The target is the bacterial tRNA threonylcarbamoyladenosine biosynthesis protein TsaE.

Target sequence: MEWTSNSPDETRFLGTQLLRDFPELKVICLYGSLGSGKTCFVKGIGEALGIEAGLIKSPTFTHLFEYQTKVRILYHFDFYRQEELGSFDWDWWNELLGRDNDLLVVEWADRIFSYLPENRLDVRFISGKNQERKLEFKFLP

Starting minibinder: MTFRPSFKGDNPEERKAELQKAFDEYEKEYEEAKARGEATAEEEANFRFQKRFYRGQMADLEAAINQ

Computed backbone of the complex, before any changes:
């Protein structure tokens, strides 16, 4: 199903509501072009975890930011620039997938499709007219 | 306590109507597939996910309308 956002603030709020309604989510994969609203959505997720939105930044150049909260660690990955994925620590990645209470949010997840777990939420960002965005949610049990 | 999904088209009643229409179409498609025996366990789990999120969004919109 596609969910509509008409502004960056609405995109952020959809992220906050997602975690409010589904605190059990472990892996959220984000797909879409640059500037489609992925980091804005992650700011909303972070707010649901008690992280101030200004602290959440795009990890495009660092590949990862970790945010410690009272109850969970948020791992914010960005594989946009992972052109040489062979040097990435996939053993560590698989350890994270096996941990309890961590939340993994993955931007540009299509770049690592073969490493994604079966149980996940996929969110595809589709630009509309003006500031409209459509977010297609697909839950994979 | 206030959901405000109102920056463009600044009317929670209009947003509620749009969302209800979108979900009604989605639910109809799902229920027709299920009646034909064509809904997999994955599709059912996804439908329950979408419905749970829909209900949460509608509750927030109703609260905004009734303030």
């Amino acid at each position: 199903m596609e969910w509509t956002s008409n502004s960056p603030d609405e995109t952020r709020f959809l992220g906050t509501q997602l975690l409010r309604d589904f605190p059990e989510l472990k892996v959220i994969c984000l797909y879409g072009s640059l500037g489609s609203g992925k980091t804005c959505f992650v700011k909303g997720i972070g707010e649901a975890l008690g992280i101030e939105a200004g602290l959440i930044k795009s990890p495009t150049f660092t590949h990862l930011f970790e945010y410690q909260t009272k109850v969970r660690i948020l791992y914010h990955f960005d594989f946009y620039r992972q052109e040489e994925l062979g040097s990435f620590d996939w053993d560590w990645w698989n350890e994270l997938l096996g941990r309890d209470n961590d939340l993994l949010v993955v931007e540009w997840a299509d770049r690592i499709f073969s490493y994604l777990p079966e149980n996940r939420l996929d969110v595809r960002f589709i630009s509309g007219k003006n500031q409209e965005r459509k977010l297609e949610f697909k839950f994979l049990p | 306590m206030t959901f405000r999904p109102s920056f463009k088209g600044d009317n929670p009643e209009e947003r509620k109507a749009e969302l209800q229409k979108a979900f009604d179409e989605y639910e109809k498609e799902y229920e027709e597939a299920k009646a034909r025996g064509e809904a997999t366990a994955e599709e059912e789990a996804n439908f329950r996910f979408q419905k749970r999120f829909y209900r949460g969004q509608m509750a927030d919109l109703e609260a905004a309308i009734n303030q």

All structures and effects on binding described here are computed, not measured.

## Variant 1: S6E and N46Q

Binder loop residue Ser6 grazes target Glu10, while Asn46, in the second helix, hydrogen-bonds to the backbone of target Phe139. The S6E/N46Q variant probably binds far less strongly than the starting design. It yields no reliable complex, so no contacts explain the drop. The starting design stays.

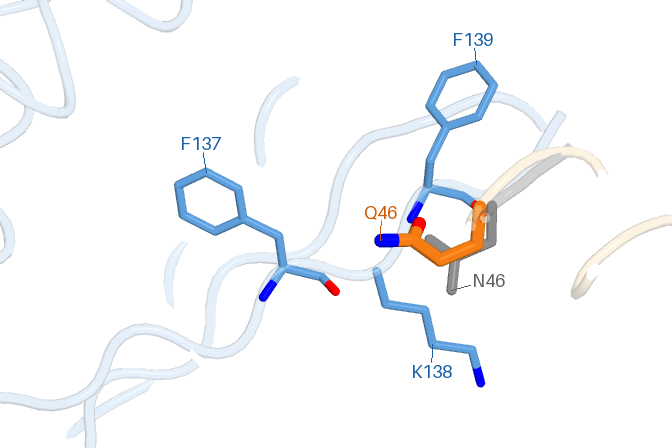
N46Q laid onto the earlier pose near target Phe137, Lys138 and Phe139, with the old side chain gray, the new one orange and target residues blue. Here and below, any dashes link polar atoms that lie close in one sampled model; the text counts only contacts that most of the models share.

## Variant 2: N11T and N46Q

N46Q is now paired with a replacement at binder Asn11, a loop residue without lasting target contact. The pair increases the binder's predicted affinity. Thr11 also stays off the interface, while the longer Gln46 keeps the backbone hydrogen bond and packs against target Phe139. The binder shifts: its Phe3 leaves target Phe13 for Met1 and pairs backbones with Glu2, and its Arg15 loses a salt bridge to Glu10. This strand pairing may help, though neither replacement can be credited alone. Both are carried forward.

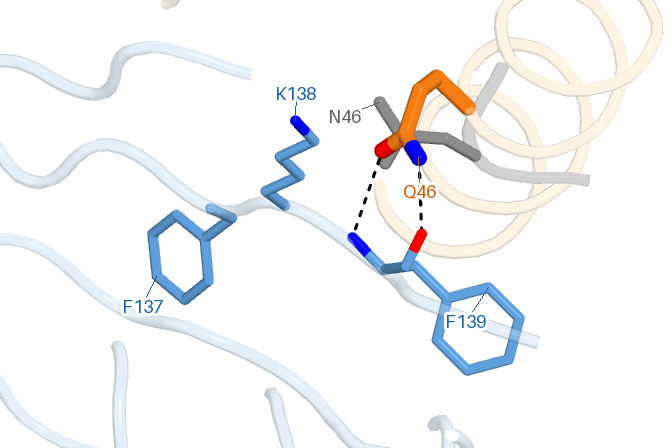
N46Q beside target Phe137, Lys138 and Phe139.

## Variant 3: F3Y and R4N

In the binder's strand, Phe3 lies against target Met1 and pairs with the Glu2 backbone, while Arg4 forms a salt bridge with Glu2. This variant is predicted to bind about as well as the best design so far. Tyr3 preserves the old contacts, but neutral Asn4 hardly reaches Glu2, suggesting that the salt bridge is dispensable. Neither replacement is kept.

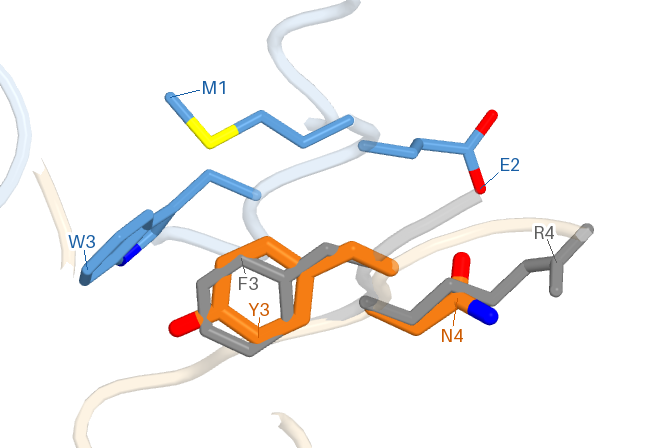
F3Y and R4N with target Met1, Glu2 and Trp3.

## Variant 4: F7M and L19M

Binder loop residue Phe7 rests on target Trp3, Glu10, Phe13 and Leu14, and Leu19 in the first helix touches Trp3. Once F7M and L19M are introduced, modelled binding becomes weaker. Met19 still meets Trp3, but Met7 loses Phe13 and Leu14. A flexible chain may cover this hydrophobic patch less well than a broad ring. The pair is dropped.

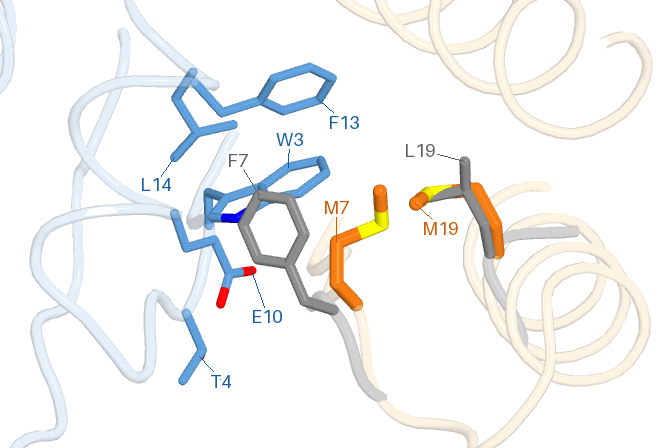
F7M and L19M near target Trp3, Glu10, Phe13 and Leu14.

## Variant 5: L19V and F49L

Binder Leu19 contacts target Trp3, while Phe49, in the second helix, nestles among target Leu18, Phe22, Leu121, Phe137 and Phe139. The L19V/F49L variant probably binds much less strongly, and no convincing pose emerges. Both replacements shrink hydrophobic side chains. Leucine may underfill the aromatic pocket, though Val19 could also contribute. Neither is kept.

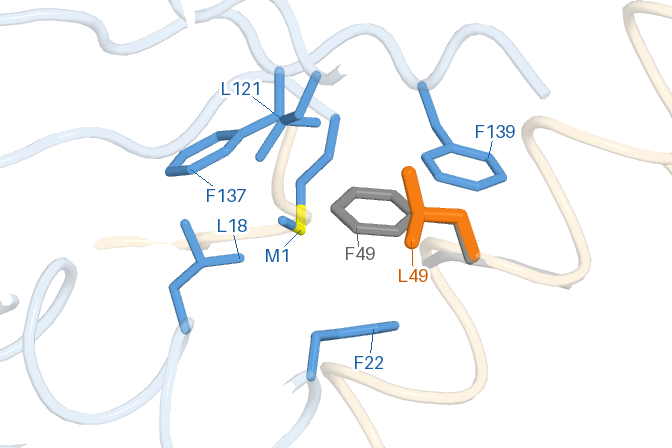
F49L laid onto the earlier pose among target Leu18, Phe22, Leu121, Phe137 and Phe139.

## Variant 6: P5L and F53L

Binder strand residue Pro5 touches target Met1 and Trp3 and pairs with the Thr4 backbone. Phe53, in the second helix, contacts target Met1, Trp3, Gln17, Leu18, Asp21, Phe22 and Phe137. These replacements sharply decrease predicted affinity. The binder shifts, Leu5 retains only Trp3, and Leu53 loses Met1, Leu18 and Asp21. Poorer pocket filling and disturbed strand pairing are both plausible causes. The pair is discarded.

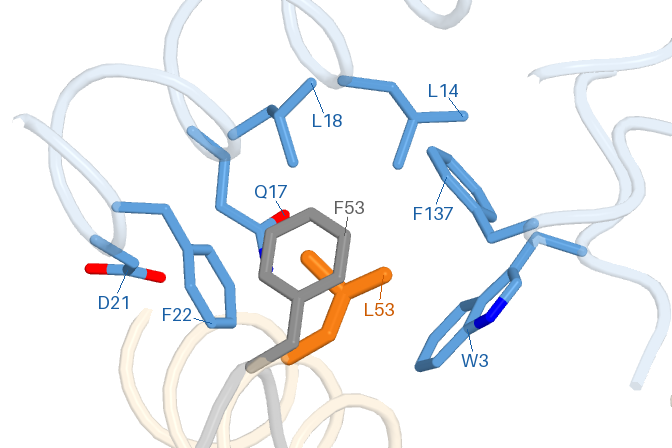
F53L among target Trp3, Gln17, Leu18, Asp21, Phe22 and Phe137.

## Variant 7: F49E and Q50V

Binder Phe49 occupies the pocket around target Phe22, Phe137 and Phe139, and neighboring Gln50 lies against target Met1. This variant is predicted to be a far worse binder than the best design so far. No dependable pose is found. Burying a carboxylate among nonpolar residues is costly and may explain this, although branched Val50 also suits a helix poorly. Neither is retained.

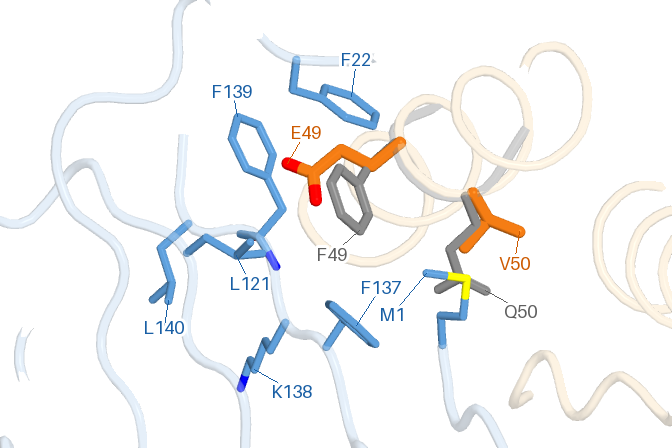
F49E and Q50V laid onto the earlier pose near target Met1, Phe22, Phe137 and Phe139.

## Variant 8: P5M and Q57V

Binder Pro5 sits against target Met1 and Trp3, and Gln57 in the second helix against Trp3 and Gln17. With P5M and Q57V, the binder is expected to bind more tightly. Met5 keeps Trp3 and hydrogen-bonds to the backbones of both Glu2 and Thr4, while Val57 contacts Trp3 and Phe13. Replacing proline frees a backbone NH for strand pairing, and valine offers a nonpolar surface to the target's rings. Either may help, and both are carried forward.

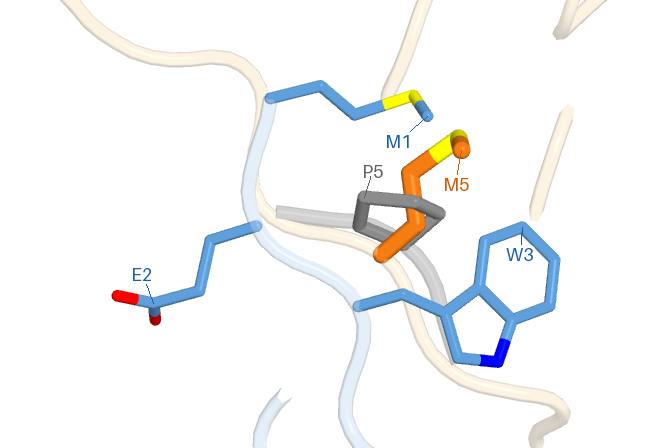
P5M beside target Met1, Glu2 and Trp3.

## Variant 9: M5L and Q50F

Binder Met5 pairs with target Glu2 and Thr4 and touches Trp3, while Gln50 rests on target Met1. The M5L/Q50F variant probably binds far less strongly. Leu5 preserves the old contacts and Phe50 adds Trp3, though binder Thr2 and Phe53 lose Met1. The contacts do not readily explain so large a drop, but crowding by the new ring or by branched leucine is possible. Both are dropped.

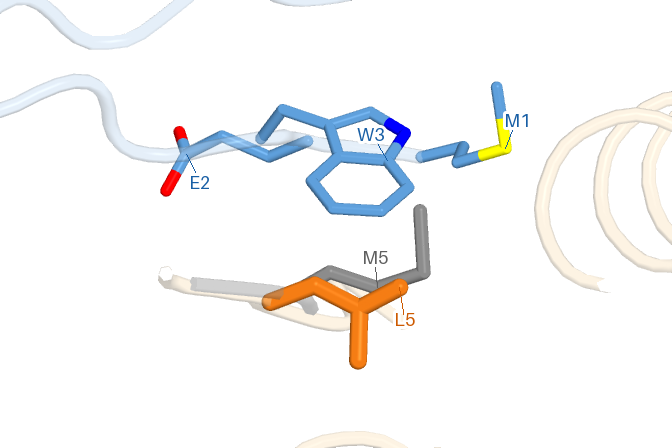
M5L beside target Met1, Glu2 and Trp3.

## Variant 10: A45D and Q46W

In the binder's second helix, Ala45 touches target Pro141, and Gln46 packs and hydrogen-bonds at Phe139. The pair lowers predicted affinity. Asp45 only brushes Pro141. Trp46 spreads across target Met1, Phe137, Lys138 and Phe139 but loses the hydrogen bond, and binder Phe49 loses Leu18 and Phe137. The added bulk may unseat Phe49, and the new charge may suit proline poorly. Neither is kept.

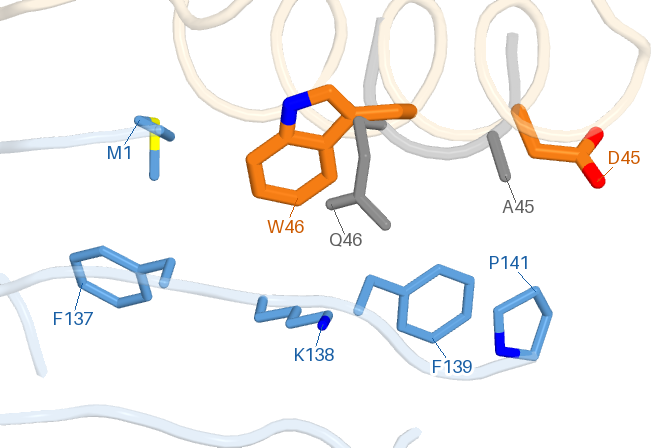
A45D and Q46W near target Phe137, Lys138, Phe139 and Pro141.

## Variant 11: F7V and F49Y

Binder Phe7 covers target Trp3, Glu10 and Phe13, while Phe49 sits in its hydrophobic pocket. This variant is expected to bind much worse than the best design so far, and it has no credible pose. Valine may be too short for the Phe7 patch, and the pocket may lack room or a partner for tyrosine's hydroxyl. The pair is discarded.

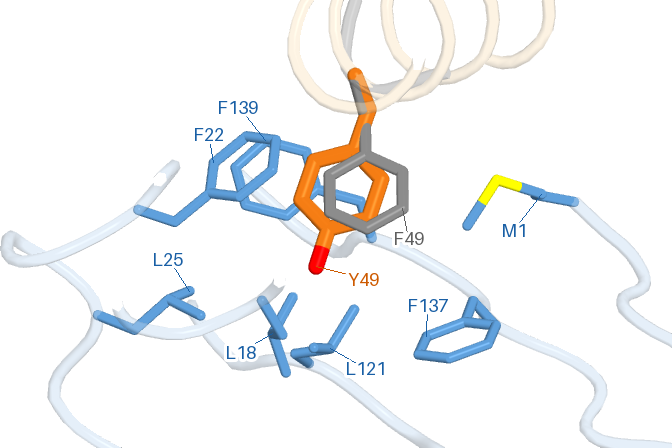
F49Y laid onto the earlier pose among target Leu18, Phe22, Leu121, Phe137 and Phe139.

## Variant 12: S6E and D60T

Binder Ser6 now touches target Thr4, and Asp60, late in the second helix, touches target Phe13. Once S6E and D60T are introduced, predicted binding becomes tighter. Glu6 keeps Thr4 and reaches a hydrogen bond with target Asn6. Thr60 keeps Phe13 and hydrogen-bonds to Gln17, while binder Phe7 regains Leu14. The new bonds, and removal of a charge beside Phe13, may account for the gain. S6E also appeared in variant 1, so its effect seems to depend on the rest of the binder. Both are carried forward.

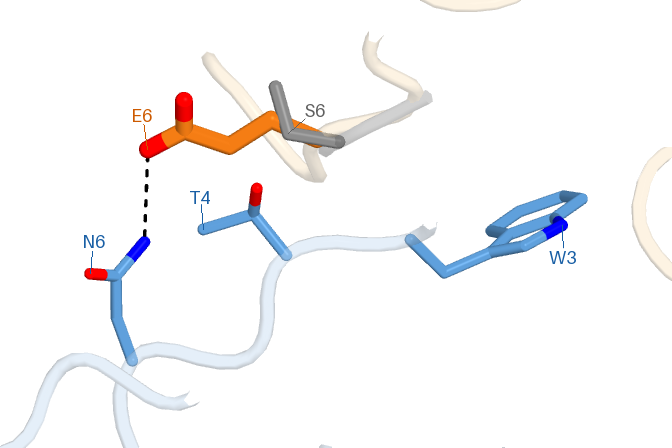
S6E beside target Trp3, Thr4 and Asn6.

## Variant 13: F3M and E31L

Binder Phe3 contacts target Met1 and the Glu2 backbone, whereas Glu31 in the first helix has no stable target partner. The F3M/E31L variant probably binds about as strongly. Met3 reproduces the old contacts and Leu31 stays off the interface, suggesting that position 3 needs no ring. Neither is adopted.

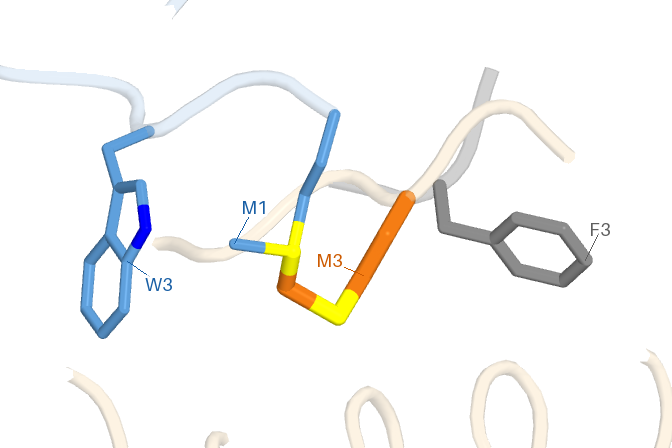
F3M near target Met1 and Trp3.

## Variant 14: F3Y and Y54N

Binder Phe3 again starts against target Met1 and Glu2, and Tyr54 in the second helix skims target Trp3. These replacements decrease predicted affinity. Tyr3 keeps its contacts and Asn54 remains marginal, but binder Gln50 loses a hydrogen bond to the Met1 backbone. Since F3Y was tolerated in variant 3, Y54N is the likelier cause, perhaps by weakening the binder's own helix or packing. Both are dropped.

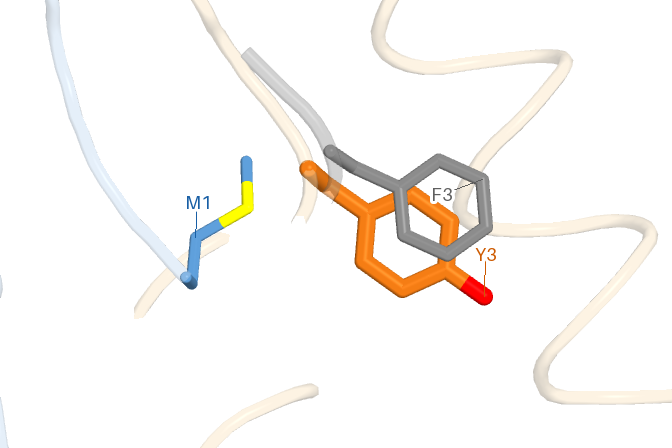
F3Y beside target Met1.

## Variant 15: M5I and F53N

Binder Met5 pairs with the target strand and covers Met1 and Trp3. Phe53 lies among target Trp3, Leu14, Gln17, Leu18, Phe22 and Phe137. This variant is predicted to bind far worse than the best design so far, and no trustworthy complex results. Small, polar asparagine likely leaves the hydrophobic site underfilled, though branching at position 5 may also hurt. Neither is kept.

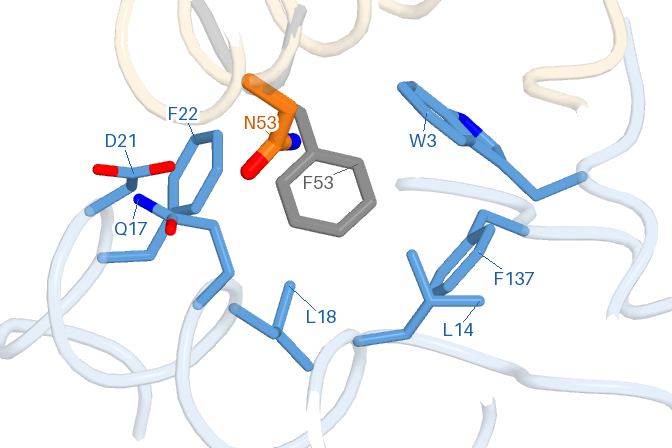
F53N laid onto the earlier pose among target Trp3, Leu14, Leu18, Phe22 and Phe137.

## Variant 16: F3M and Q50A

Binder Phe3 and Gln50 both pack against target Met1, and Gln50 hydrogen-bonds to Trp3 and the Met1 backbone. With F3M and Q50A, modelled binding becomes neither appreciably tighter nor weaker. Both new residues still touch Met1, but Ala50 loses the hydrogen bonds. These may be dispensable, or offset by a new salt bridge from binder Glu42 to target Lys138. The pair is not adopted.

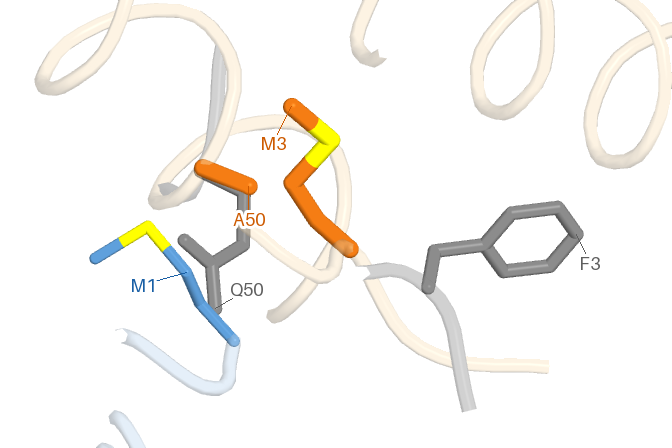
F3M and Q50A near target Met1, with the old binder laid onto the new pose.

## What the predictions favor

The best design overall is variant 12, carrying P5M, S6E, N11T, N46Q, Q57V and D60T. It has a confidently modelled interface and is predicted to bind far better than the starting design.

Final sequence: MTFRMEFKGDTPEERKAELQKAFDEYEKEYEEAKARGEATAEEEAQFRFQKRFYRGVMATLEAAINQ

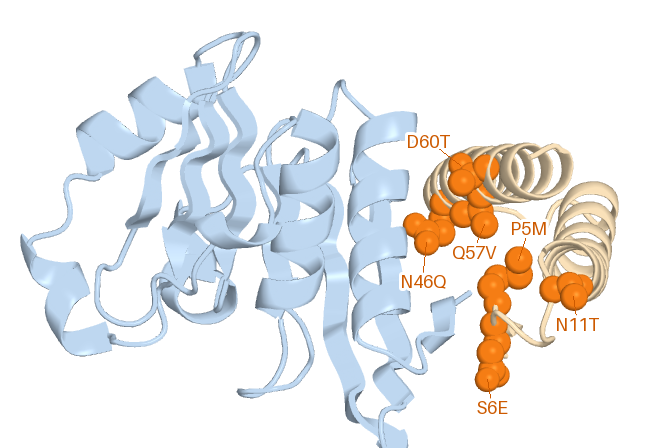
The final complex, with the target pale blue, the binder pale orange and side chains that differ from the start as orange spheres.

Replacements always came in pairs, so preferences at single positions are inferences. The predictions favor phenylalanine at binder positions 49 and 53, filling the hydrophobic surface around target Leu18, Phe22 and Phe137, and at position 7, covering Trp3, Phe13 and Leu14. They also favor a binder strand paired with target Glu2 and Thr4, with methionine at position 5. Position 3 accepts phenylalanine, tyrosine or methionine.

Around this core, the favored binder residues are Gln46 for hydrogen bonds to the Phe137 and Phe139 backbones, Glu6 for reaching target Asn6, and compact, uncharged Val57 and Thr60 beside Phe13 and Gln17. Position 50 accepts glutamine or alanine, and Ala45 and Tyr54 seem worth keeping.

The predictions argue against smaller or more polar residues at the phenylalanine anchors, even tyrosine at 49. Variants with leucine or isoleucine at 5, or bulky rings at 46 or 50, also fare poorly, even where those rings touch more of the target.